# Nanobody design against a Roadblock/LAMTOR2 domain protein

The target is a Roadblock/LAMTOR2 domain-containing protein from Dimargaritaceae.

Target sequence, possibly a single domain: MLQQNTLVKVLNQALSGGVDTVVLFNRKGEVHTSVSNHPDSIQHGAIVSTILSQSCNILVDEFHQNALKENLQYSILIFEEGKVGIALAGRGVIGLMASMDTPTGNLRLKLKSLQKHLQEPLDTVDPELF

Starting nanobody, numbered sequentially rather than by an antibody scheme: DVQLVESGGGLVQPGGSLRLSCAASGRPLIFSPMGWFRQAPGKAREFVVAITWDGKTKDAVSLEGRFTISRDNAKNTVYLQINSLRPEDTAVYYCASSAINSVRYIERYPDDLYWGQGTLVTVSS

All structures and binding outcomes here are computed predictions, not laboratory measurements.

## 1. What does I30V/F31G/Y105R/R108S do?

Predicted affinity falls. In the baseline's CDR1, I30 lies against target S36 and S41, while F31 covers target V23, V31, S34, G45 and S49. In CDR3, Y105 rests on target L129 and R108 forms a salt bridge with target E128. The variant gives up two rings and trims the other side chains, and it has no reliable pose to show which change matters most.

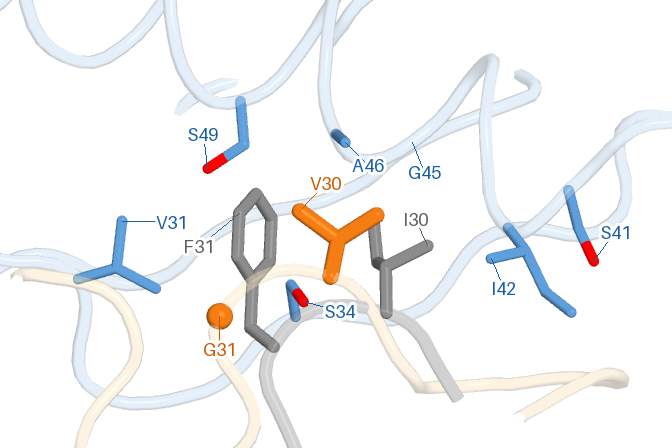
Binder I30V/F31G near target V31, S34, S41 and G45, with old side chains gray, new ones orange and target residues blue. Each close-up shows one of several predicted models, with close polar atoms joined by dashes; only those that persist from model to model count as bonds in the text.

## 2. How does Y105I fare?

This mutation is predicted to destabilize the complex. Isoleucine is hydrophobic, but shorter than tyrosine and without its flat ring or hydroxyl. Its placement is uncertain, yet the result suggests that hydrophobicity alone cannot replace tyrosine beside target L129.

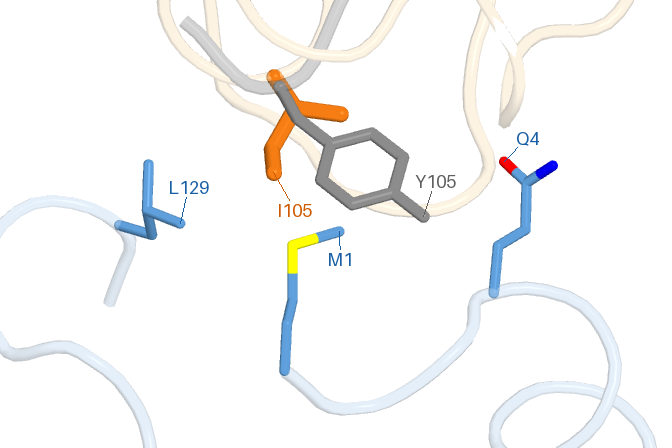
Binder Y105I with target M1, Q4 and L129.

## 3. What follows from P28T/L113D?

The pair brings a predicted loss, with no dependable model of the complex. In the baseline, P28 of CDR1 leans on target S41, and L113 of CDR3 only grazes target Q4. Threonine loosens a backbone that proline restrains, and aspartate puts charge in place of a hydrophobic group. Either could be responsible.

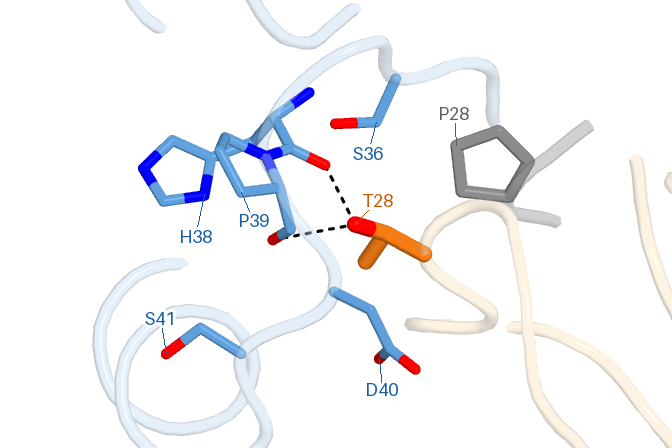
Binder P28T beside target S36, H38 and S41.

## 4. How does the complex respond to I100V/Y105T?

Predicted affinity drops. Baseline I100, in CDR3, sits against target Q4 and H32, and Y105 reaches target L129. Both replacements are smaller and may leave gaps, though the modelled binding is too uncertain to confirm this.

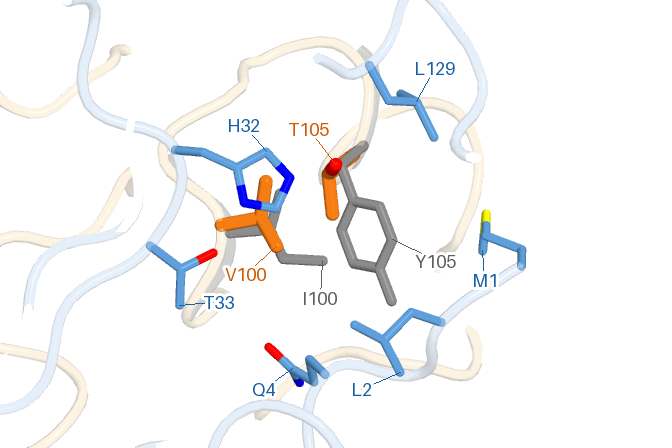
Binder I100V/Y105T, laid onto the baseline pose, with target Q4, H32 and L129.

## 5. What is the effect of L113W?

The result is a predicted loss. Leucine here makes only glancing contact with target Q4, and the tryptophan variant cannot be placed with confidence. The contacts do not explain the outcome, though aspartate and tryptophan might each disturb how CDR3 sits on the nanobody.

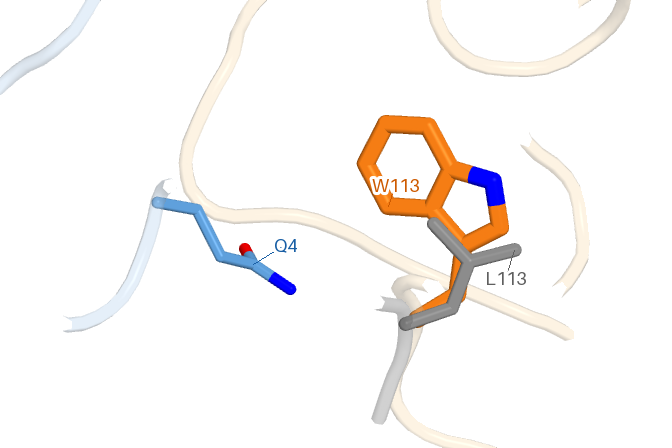
Binder L113W near target Q4.

## 6. What happens with P28T/L29S?

Predicted affinity rises, and this variant becomes the baseline. T28 gives up proline's contact with target S41, while S29 brushes target S34, where leucine had no lasting contact. Binder F31 also leaves target V23.

These contacts do not account for the gain. A more flexible, more polar CDR1 may settle more easily against the target. P28T also appears in the predicted loss of variant 3, so its own contribution is unresolved.

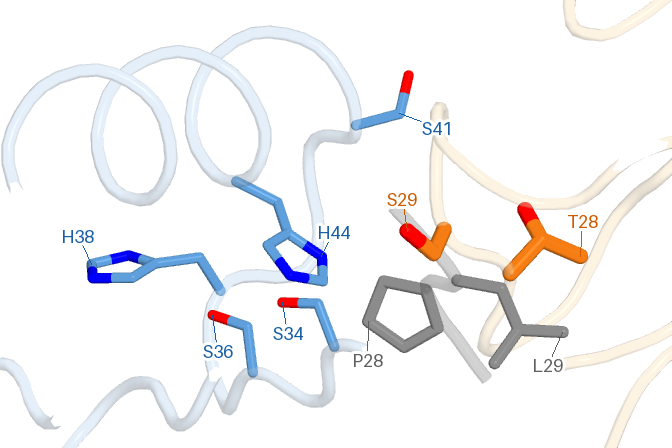
Binder P28T/L29S with target S34, S36, S41 and H44.

## 7. How does A99P/Y109F compare with the baseline?

It gives a large predicted loss and no trustworthy pose. In CDR3, A99 nestles against target Q4 and hydrogen-bonds to it through its backbone, while Y109 contacts target L129. Proline removes the backbone NH and restricts the loop, whereas phenylalanine drops only a hydroxyl. Proline is the likelier cause, but it is not tested alone.

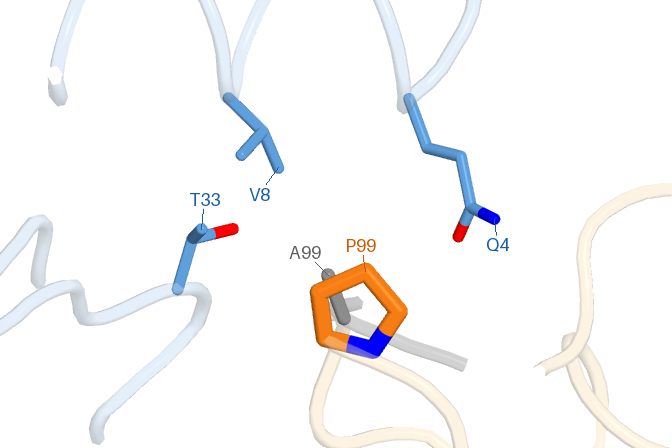
Binder A99P near target Q4, V8 and T33.

## 8. Where does Y105I/D112S lead?

Predicted affinity falls sharply. In this baseline Y105 touches both target Q4 and L129, and D112 of CDR3 bonds to target Q4 through its backbone. Serine could keep that bond in principle, but no clear pose emerges. Y105I already brings a predicted loss alone, so the cost of D112S is unknown.

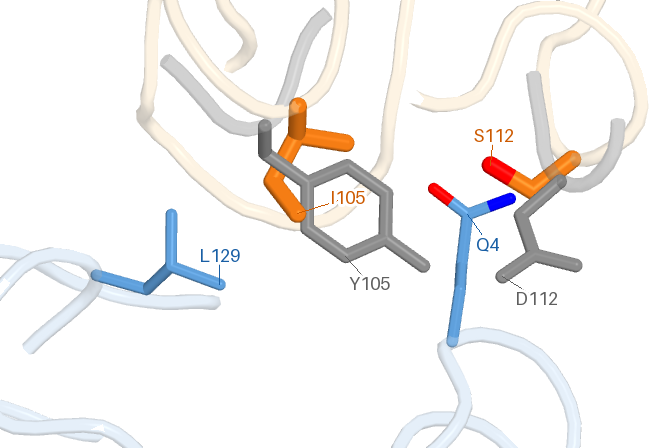
Binder Y105I/D112S with target Q4 and L129.

## 9. What comes of S29T/Y105S?

The combination is predicted to destabilize the complex strongly, leaving its geometry unresolved. S29T adds a methyl group at a light contact with target S34. Y105S removes the ring that spans target Q4 and L129, which seems the more probable cause given variant 2.

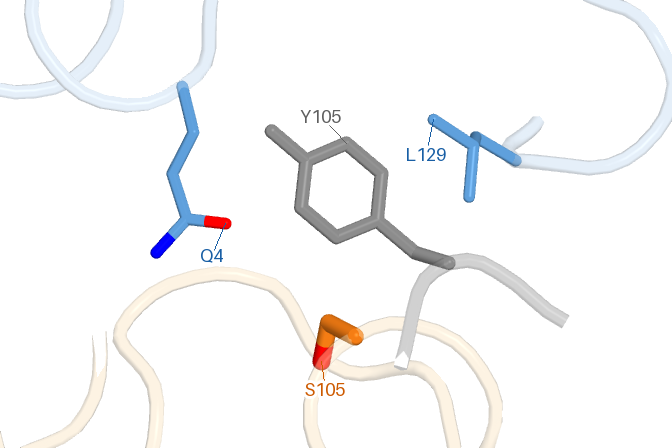
Binder Y105S with target Q4 and L129.

## 10. What does F31L/N101D/Y105R/Y114L do?

A large predicted loss follows. The variant removes the rings of F31, which meets target V31, S34, G45 and V48, and of Y105 and Y114, which both touch target Q4. Baseline N101, in CDR3, pairs backbone to backbone with target H32 and also bonds to the backbone of target V31. Aspartate lacks asparagine's side-chain donor and adds charge near target E30. With no firm pose, these effects cannot be separated.

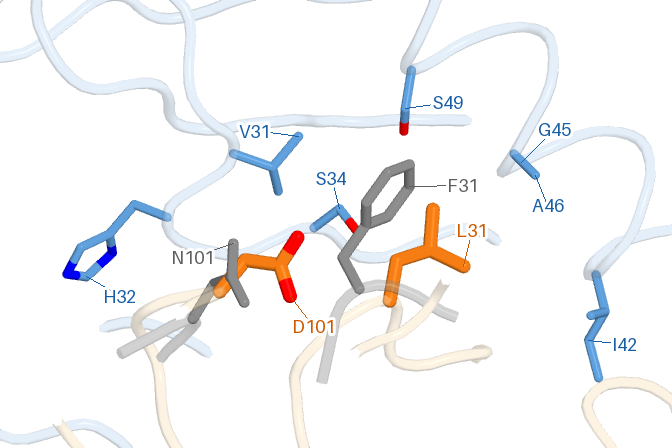
Binder F31L/N101D with target V31, H32, S34 and G45.

## 11. How does F31D/Y105I/R108K/Y114R fare?

Predicted affinity is far lower, and the binding mode is uncertain. F31D puts a charge where phenylalanine meets a largely nonpolar target patch, and both tyrosines beside target Q4 disappear. R108K stays positive but loses the broad guanidinium group that bridges target D126 and E128. Any of these could contribute.

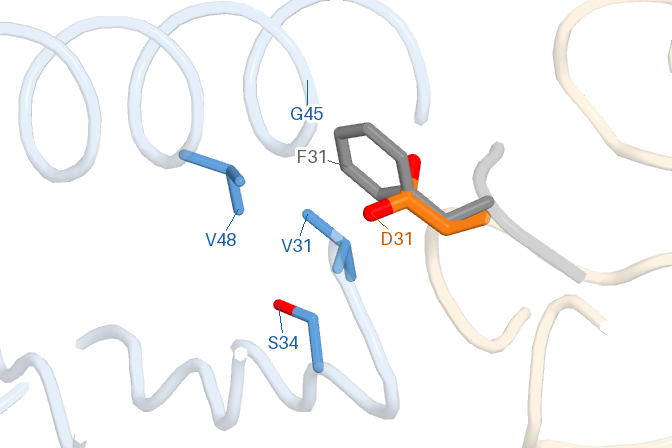
Binder F31D, laid onto the baseline pose, with target V31, S34, G45 and V48.

## 12. What is the effect of S29N/F31Y/S98R/Y109R?

This set is predicted to destabilize the complex severely. S29N and F31Y add polar bulk near target S34. In CDR3, S98R replaces a small hydrogen-bond partner of target Q4 with a long charged chain, and Y109R takes a ring away from target L129. Crowding and lost packing are both plausible, but no convincing pose is available to distinguish them.

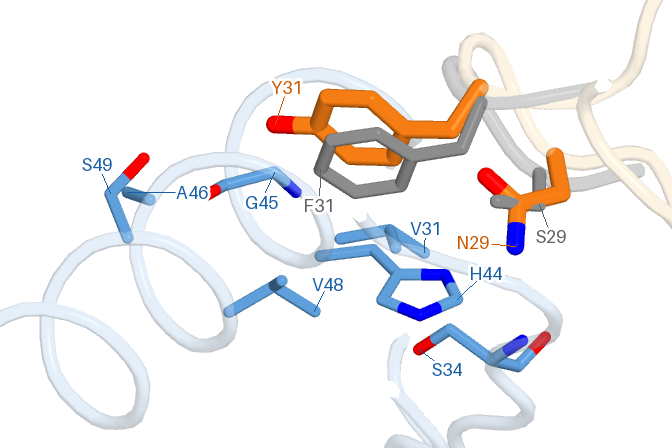
Binder S29N/F31Y, laid onto the baseline pose, with target V31, S34, G45 and V48.

## 13. What happens with A99T?

On its own, this mutation lowers predicted affinity. Threonine keeps the backbone groups that alanine offers target Q4, but adds a branched side chain. Although its position is uncertain, this result and the proline variant both fit a site with little room to spare.

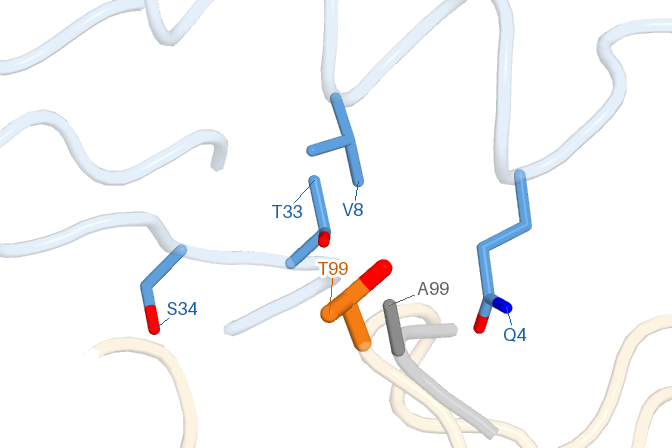
Binder A99T near target Q4, V8, T33 and S34.

## 14. How does the complex respond to S102R?

The mutation is predicted to stabilize the complex and joins the baseline. Serine at this CDR3 position hardly reaches target L129. Arginine lies against target H32 and L129 and hydrogen-bonds to the backbones of target V31 and F130.

This change comes alone, so it earns the credit. Arginine's length and hydrogen-bond donors probably let it link the target's V31 loop to its C-terminus, and its charge suits an acidic neighborhood.

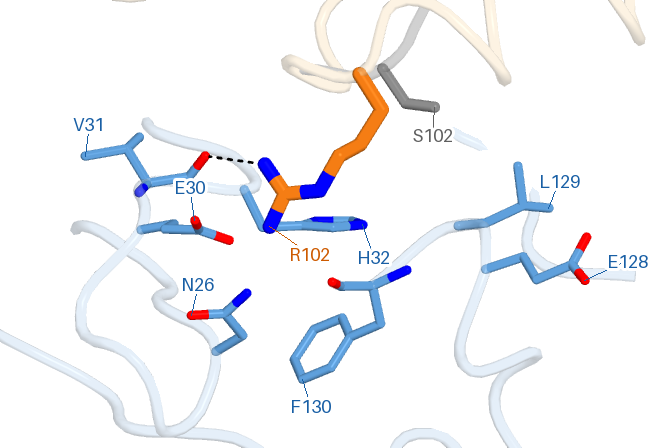
Binder S102R with target V31, H32, L129 and F130.

## 15. What follows from S29F/I30G/S32N/R102S?

Predicted affinity falls steeply. Returning to S102 removes arginine's backbone bonds and packing, leaving a faint touch on target L129. Binder R104 trades its salt bridge with target E128 for a bond to that residue's backbone.

In CDR1, F29 loses the hydrogen bonds that S29 makes to target S34 in this baseline. G30 leaves target S36 and skims I42, while binder position 32 still has no stable contact. Losing R102 probably matters, and the CDR1 changes may add to the cost.

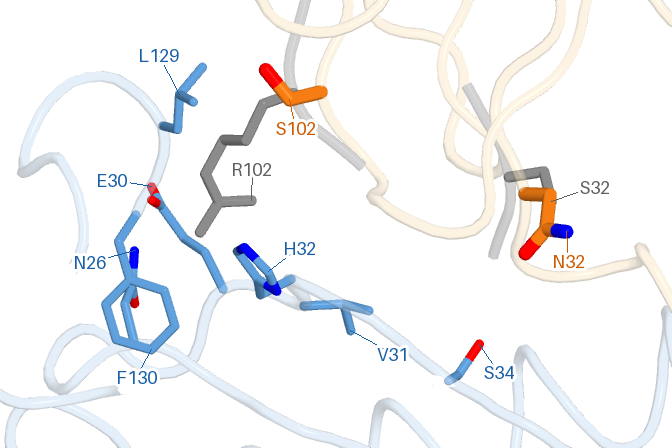
Binder S32N/R102S with target V31, H32, S34, L129 and F130.

## 16. What does I30G/S32M/P33A/I106L do?

This variant brings a predicted gain and becomes the baseline. The new residues themselves contribute little contact: G30 loses isoleucine's hold on target S36, M32 lightly touches target V31 and S34, and A33 and L106, like their predecessors, have no persistent partner.

Other contacts shift. Binder S29 now meets target V35, R102 bonds to the backbone of target E30, and Y105 bonds to that of target Q4. Binder F31 withdraws from target V31, S34 and S49. Glycine and the loss of proline may free CDR1 to rearrange, but no single mutation can be credited.

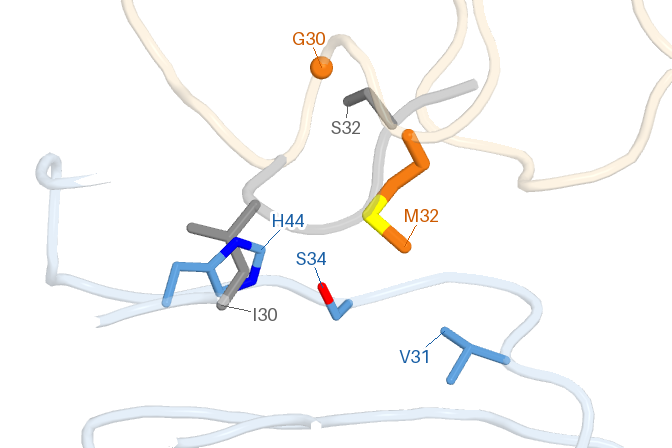
Binder I30G/S32M, with the old binder laid onto the new pose, near target V31, S34 and H44.

## The resulting design

Variant 16 is the best overall, carrying P28T/L29S/I30G/S32M/P33A/S102R/I106L. Its predicted affinity is far above that of the start, and its interface is modelled with confidence.

Final sequence: DVQLVESGGGLVQPGGSLRLSCAASGRTSGFMAMGWFRQAPGKAREFVVAITWDGKTKDAVSLEGRFTISRDNAKNTVYLQINSLRPEDTAVYYCASSAINRVRYLERYPDDLYWGQGTLVTVSS

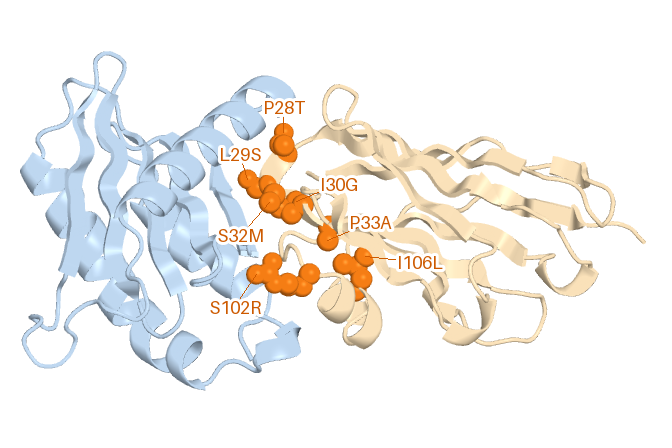
The final complex, with the target pale blue, the binder pale orange and side chains that differ from the start as orange spheres.

## What this target wants from a binder

The predictions favor an interface carried by CDR3. Target Q4 is surrounded by binder A99, I100, Y105, D112 and Y114, while I100 and N101 engage the target strand at H32. The clearest preferences, each from a single mutation, are small alanine at 99, tyrosine at 105 and long, hydrogen-bonding arginine at 102.

The target's acidic residues favor positive partners: binder R104 and R108 at E128, R108 at D126, and K56 at E30. Target L129 takes packing from binder R102, R104 and Y109.

CDR1 appears more adaptable, with predicted gains when its prolines and some hydrophobic residues are replaced in combination. In the final model, binder T28 and S29 touch target H44 and V35. W53 of CDR2 covers target G45 and V48, and framework N73, A74 and N76 meet target S41 and I42.

The predictions argue against branching at binder position 99, tryptophan at 113, and giving up Y105 or R102. Replacing F31 accompanies only predicted losses, but always alongside other mutations, and it is not a main contact in the final model, so that warning is less certain.